Target, the C-terminal domain of a Paenibacillus transcriptional regulatory protein: MIQTSMMRREEPGDYLIIKLGEEVWFYESGYFIVRGAQRSFLTITEARLFHLFLQRPNERIFIEELIEHLERFSPCAFTEQNVYVHINRIRKKIEENPKQPRLLLNTRPGYLLSIEERGG

Starting nanobody, numbered sequentially along the chain: EVQLVESGGGLVQPGGSLRLSCTTSTSFFGILLMGWYRQAPGKQRELVASILAPGATYYADSMKGRFTISRDNARNTVFLEMNNLTTEDTAVYYCNAYLIRPGEPIQEYWGQGTQVTVSS

Predicted starting complex, target first:
Amino acid sequence: MIQTSMMRREEPGDYLIIKLGEEVWFYESGYFIVRGAQRSFLTITEARLFHLFLQRPNERIFIEELIEHLERFSPCAFTEQNVYVHINRIRKKIEENPKQPRLLLNTRPGYLLSIEERGG
Amino acid sequence: EVQLVESGGGLVQPGGSLRLSCTTSTSFFGILLMGWYRQAPGKQRELVASILAPGATYYADSMKGRFTISRDNARNTVFLEMNNLTTEDTAVYYCNAYLIRPGEPIQEYWGQGTQVTVSS
Repeated sequence: MIQTSMMRREEPGDYLIIKLGEEVWFYESGYFIVRGAQRSFLTITEARLFHLFLQRPNERIFIEELIEHLERFSPCAFTEQNVYVHINRIRKKIEENPKQPRLLLNTRPGYLLSIEERGG
Repeated sequence: EVQLVESGGGLVQPGGSLRLSCTTSTSFFGILLMGWYRQAPGKQRELVASILAPGATYYADSMKGRFTISRDNARNTVFLEMNNLTTEDTAVYYCNAYLIRPGEPIQEYWGQGTQVTVSS
């Protein structure tokens, strides 16, 4: 049976779009980052890592937890150096100055995503 | 599937104003990341302004205070109001849209462009 129907109008509330900073937005659906004039997206590995930070905003996440999280999705072992590389790649996409991050911060030990939490 | 139709370009004297329109009749209008780019002869295409699905706006530094991007959801139209134009604003202006949906590749669309000429 062939059906023709009117397409439903899509609305922003149907999709998760997260403000990371003043001019920085993340579209979770496409792992897409808008930073001022720049458009980029996270690789699958970067997105898996970043997802954990989004679930626990403003909380320290130890490197061991990040490694365990990535290993749930891959048979490959991950090292602290692997995590460091991916953190830096994410920073290059979300930070105004990746060498002086204001969103994805170092902690002792581990990392923290510092963002304004979403209101209800 | 997403077609972008620009209008409103033309010849204007320095100090004048123009309003560009970009219209589409897609059910996805409410979730598009839209923007205006321009390309002057011999120069690279550059972002002028963008408007995100939630309504947040961004302007290139040289456009702030003179240009306004806005959205009319009832008419599926994004506008660029350009005021106090100078000969430096002479360019082809392009409407751009990103469609970002769960489980789909990111799709980018461009209009054909509309010429803006500022000449005394």

The site ran across target strands bearing W25, Y27, F32, V34 and R39, and into loops around E10, Y15 and A37. All three CDRs made contact. Structures and outcomes were computed, so every verdict reflects a predicted interface and no measured affinity. Each mutant was compared with the parent, the best design so far, and all substitutions were in the binder.

## Mutant 1

A53L in CDR2 with R101V in CDR3 gave a better predicted binder, which became the parent. Position 53 left target P12 and grazed I17, while position 101 lost target Y15. As the pose shifted, CDR1 released target E10, and binder L32 gained target I17, Y27 and F32. This hydrophobic contact may have helped, but neither substitution could be credited alone.

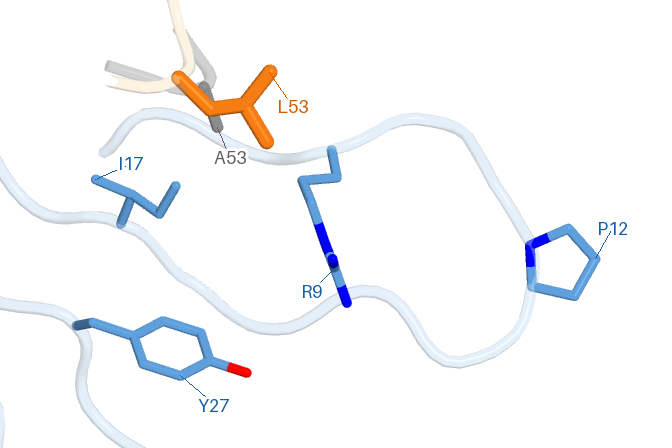
A53L near target P12, I17 and Y27, with the old side chain gray, the new one orange and target residues blue. Only one of the repeated predictions is pictured each time, with dashes for its possible hydrogen bonds; the text goes by what most predictions agree on, which may be fewer bonds.

## Mutant 2

Y98V in CDR3 was predicted to bind far worse. The tyrosine had rested against target F32 and R39, and without it no reliable pose emerged. Valine probably lacked the reach and flat ring that suited these aromatic and guanidinium groups.

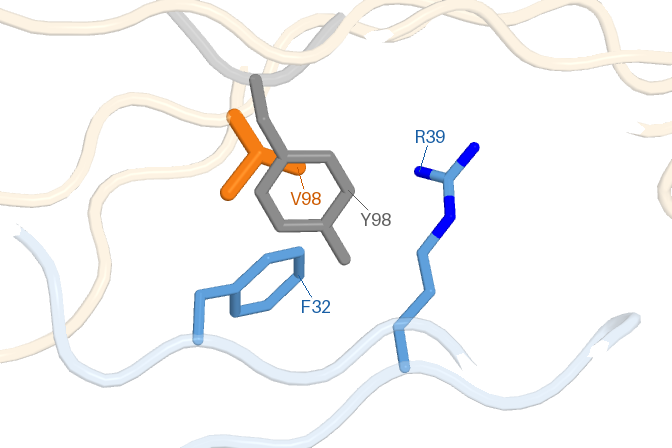
Y98V beside target F32 and R39.

## Mutant 3

Y58E in CDR2 with I100L in CDR3 was far inferior by the score, and its placement was uncertain. Y58 had covered target E23, G36 and A37, while I100 had met target Y15 and Y27. Glutamate may have been repelled by E23, though the leucine could also have contributed.

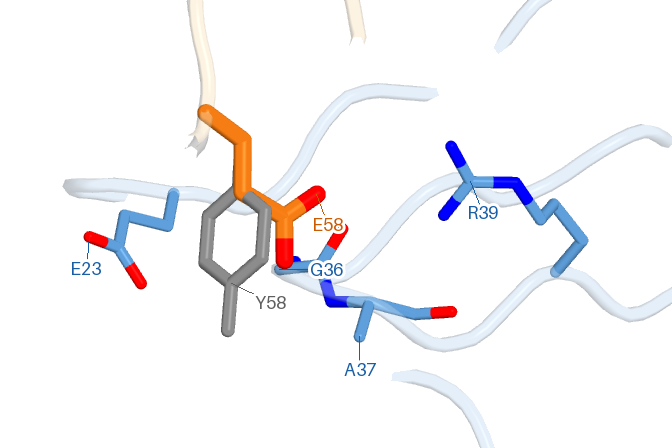
Y58E overlaid on the parent's pose, near target E23, G36 and A37.

## Mutant 4

A56M in CDR2 was computed to be strongly unfavorable. Alanine had sat against target W25, whereas the methionine mutant could not be placed confidently. There was probably little room beside the indole ring.

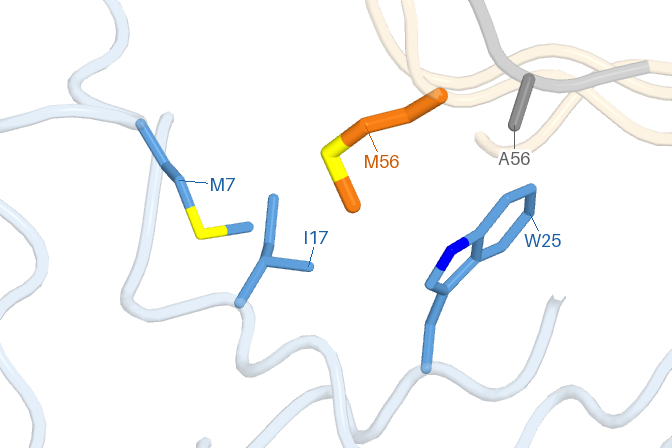
A56M near target I17 and W25.

## Mutant 5

L52E in CDR2 made a much poorer predicted binder, with no dependable pose. Leucine had also leaned on target W25, and burying a carboxylate against that ring would likely be costly.

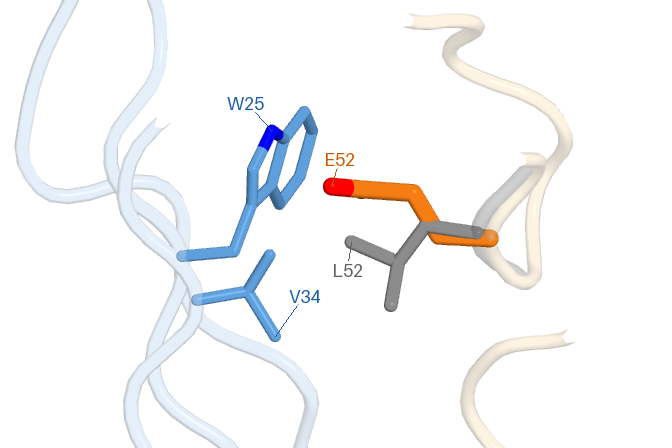
L52E overlaid on the parent's pose, beside target W25 and V34.

## Mutant 6

G30R in CDR1 was superior by the score and was carried forward. Neither residue held a steady target contact, but the pose moved and binder I106 gained target F32. Replacing a flexible glycine may have reshaped the loop, so the benefit could have been indirect.

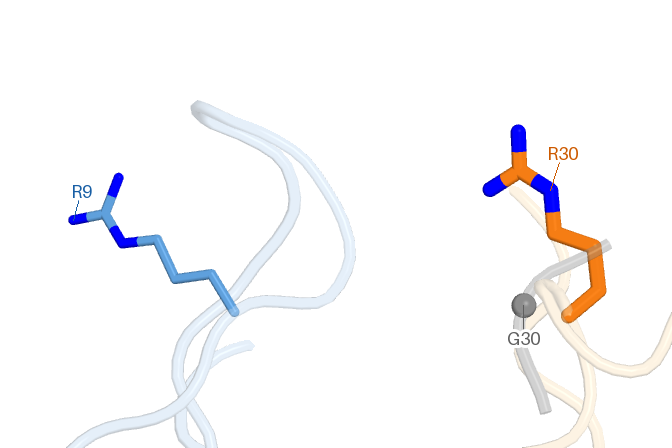
G30R near target R9.

## Mutant 7

L32R in CDR1 was predicted to bind much worse. Leucine had lain against target Y27 and F32, and arginine left the binding mode unresolved. This aromatic patch seemed to prefer a compact nonpolar partner.

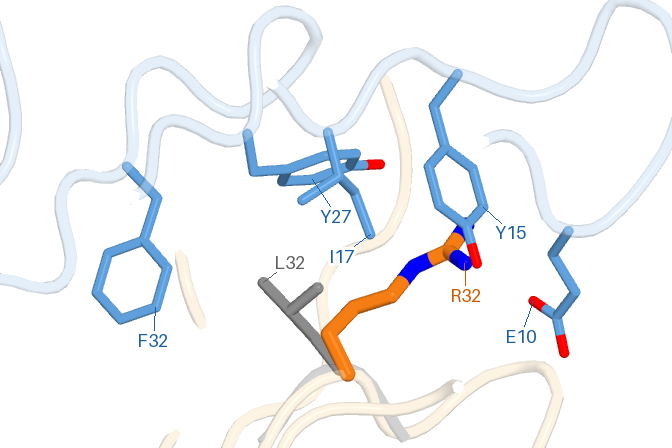
L32R overlaid on the parent's pose, near target Y15, Y27 and F32.

## Mutant 8

V101R, restoring the original CDR3 residue, was far inferior by the score. Valine had no stable contact, whereas arginine reached target Y15, as did binder I31 and P102 in a shifted pose. Binder I100 gained target F32, but binder L32 lost target Y27 and F32, and binder L33 lost target V34. The new contacts apparently could not repay these hydrophobic losses.

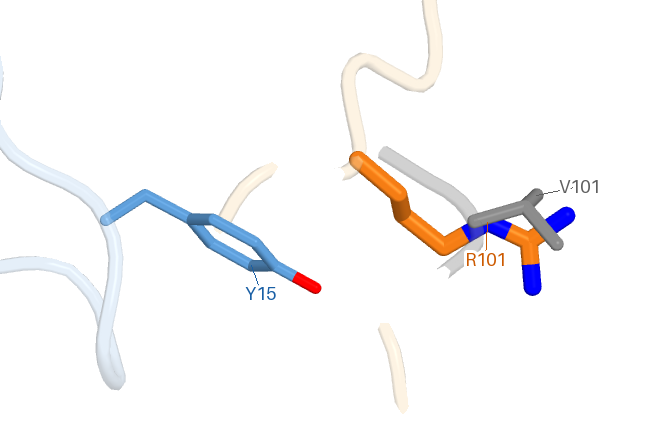
V101R beside target Y15, with the parent overlaid on the new pose.

## Mutant 9

S50W in CDR2 was computed to be roughly neutral and was not kept. Serine had hydrogen-bonded to target R39. Tryptophan instead touched target V34 and hydrogen-bonded to the G36 backbone, perhaps an even exchange.

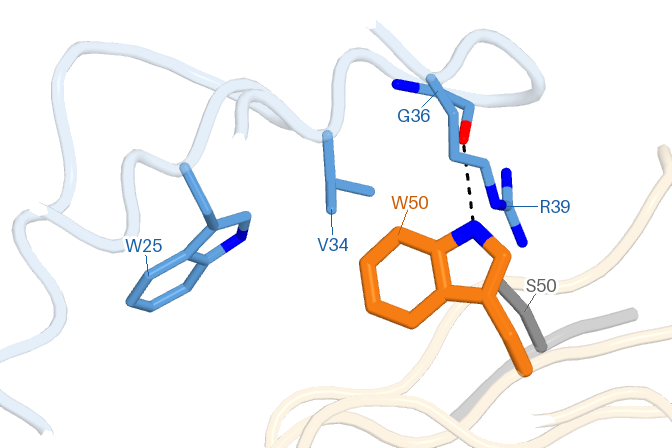
S50W among target V34, G36 and R39.

## Mutant 10

P54A, A56V and Y58L in CDR2, with I106L in CDR3, gave a far poorer predicted binder that lacked a credible pose. Binder P54 had touched target I17, binder A56 and Y58 had met target W25 and the G36 loop, and binder I106 had spanned target Y27, G30, F32 and F41. All the replacements were nonpolar, which suggested that shape mattered too, but no single cause could be assigned.

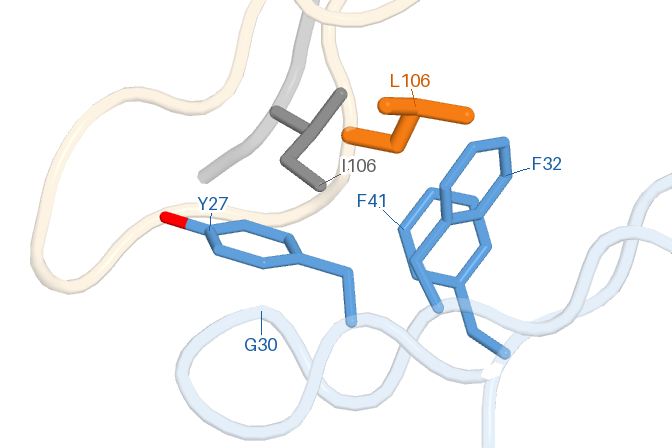
I106L overlaid on the parent's pose, among target Y27, G30, F32 and F41.

## Mutant 11

Y58Q was computed to be highly unfavorable, and no pose could be trusted. This time the residue covering target E23, G36 and A37 changed alone, and without added charge. All three replacements at 58 had removed the ring, whose broad face probably suited this loop.

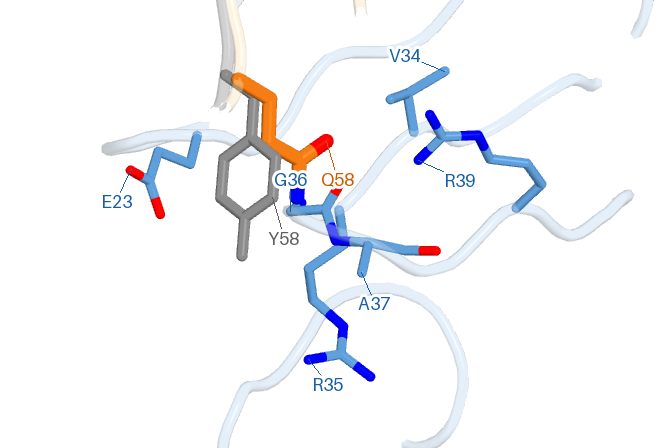
Y58Q overlaid on the parent's pose, near target E23, G36 and A37.

## Mutant 12

L52I with I100V was predicted to bind about as well as the parent, which stayed in place. Isoleucine kept target W25 and added I17 and V34, while the smaller V100 kept target Y15 but lost Y27. In the shifted pose, binder L32 traded target F32 for Y15 and a backbone hydrogen bond to Y27. Binder P54 lost target I17, and binder I106 lost target Y27. Gains and losses appeared to cancel.

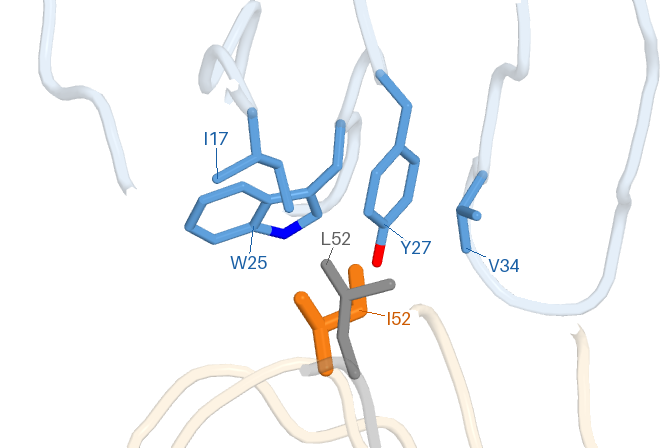
L52I among target I17, W25 and V34.

## Mutant 13

L33W in CDR1, with L52W, L53H and P54Q in CDR2, was predicted to bind far worse and found no convincing placement. Binder L33 had fitted against target F32, V34 and R39, while the CDR2 trio had covered target W25, Y15 and I17. Crowding by two tryptophans and added polarity near I17 were both plausible causes.

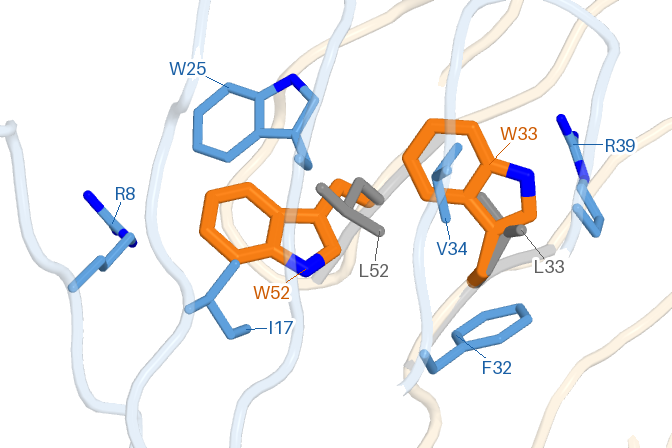
L33W and L52W overlaid on the parent's pose, near target W25, F32, V34 and R39.

## Mutant 14

L32K was much inferior by the score, with an uncertain pose. Like arginine, lysine replaced the leucine facing target Y27 and F32 with a long cationic chain. Any attraction to the rings probably fell short of the cost of burying that charge.

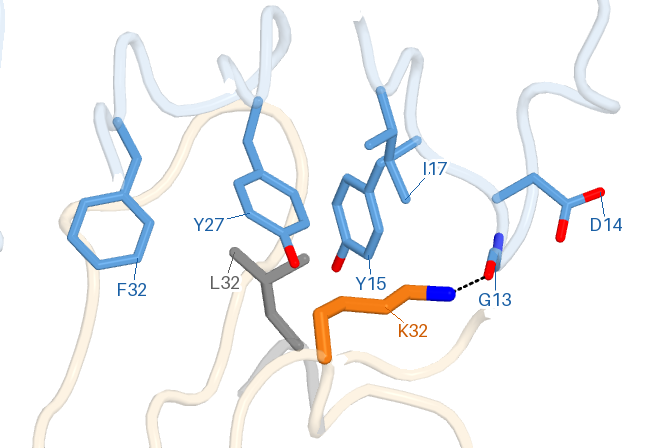
L32K near target Y15, Y27 and F32.

## Mutant 15

L53F was a poorer predicted binder. Leucine had by now settled against target Y15 and I17, but phenylalanine only brushed I17. Binder P54 also lost target I17, although binder F29 gained target E11. The rigid ring may have fitted less snugly.

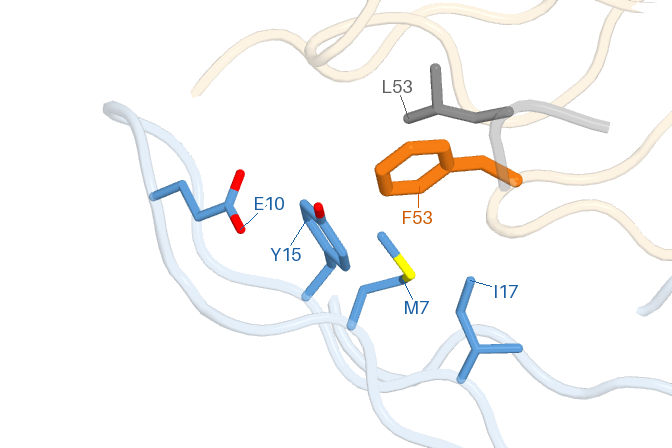
L53F near target Y15 and I17.

## Mutant 16

F29V in CDR1, combined with L52I, I100V and V101R, was predicted to bind better and became the parent. I52, V100 and the surrounding contacts changed much as in mutant 12, and binder I106 also gained target Y15. Positions 29 and 101 had no steady contact before or after, so contacts did not clearly explain the improvement. Unlike in mutant 8, R101 stayed off target Y15, and binder L32 and L33 kept target Y27 and V34, respectively. The arginine's effect therefore seemed to depend on the other substitutions.

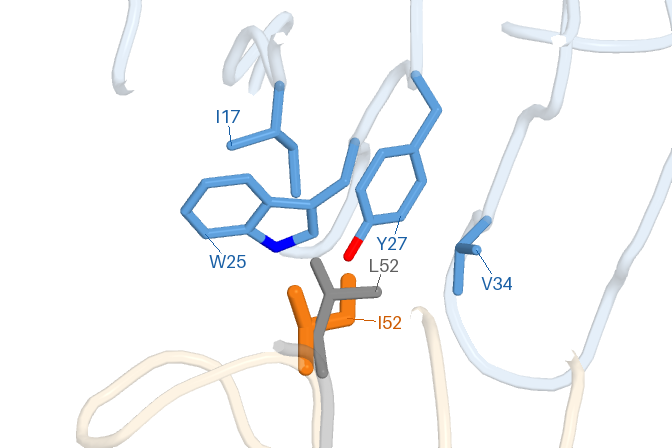
L52I, in the combined mutant, among target I17, W25 and V34.

## The resulting design

Mutant 16 was the best overall, a far better predicted binder than the start, with a confidently modelled interface. It carried F29V, G30R, L52I, A53L and I100V, with position 101 back at arginine. Binder R30 now touched target E10 and hydrogen-bonded to the P12 backbone.

Final sequence: EVQLVESGGGLVQPGGSLRLSCTTSTSFVRILLMGWYRQAPGKQRELVASIILPGATYYADSMKGRFTISRDNARNTVFLEMNNLTTEDTAVYYCNAYLVRPGEPIQEYWGQGTQVTVSS

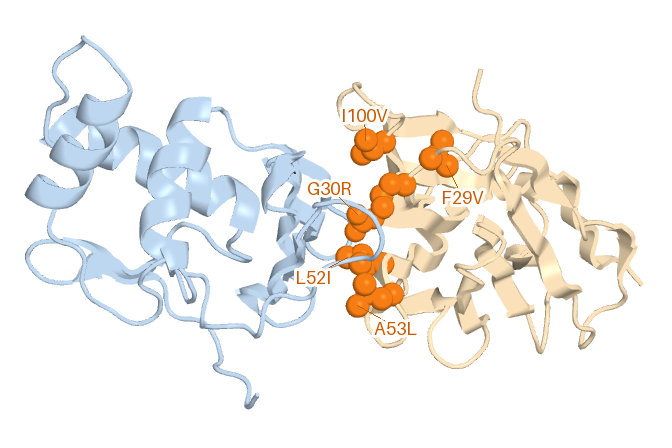
The final complex, with the target pale blue, the binder pale orange and side chains that differ from the start as orange spheres.

## What the target wanted

The predictions favored a closely fitted nonpolar surface: binder L32 against target Y15 and Y27, leucine or isoleucine at 52 and a small alanine at 56 against target W25, and binder tyrosines at 58 over the target G36 loop and at 98 against target F32 and R39. Binder L33 and I106 flanked target F32, though neither was changed alone. Arginine was preferred to glycine at binder position 30, and leucine to phenylalanine at 53, while 50 accepted serine or tryptophan.

The predictions disfavored positive charge at binder position 32, negative charge at 52, bulk at 56 and loss of either tyrosine ring. Arginine at 101 was disfavored where it reached target Y15 at the expense of the central hydrophobic contacts.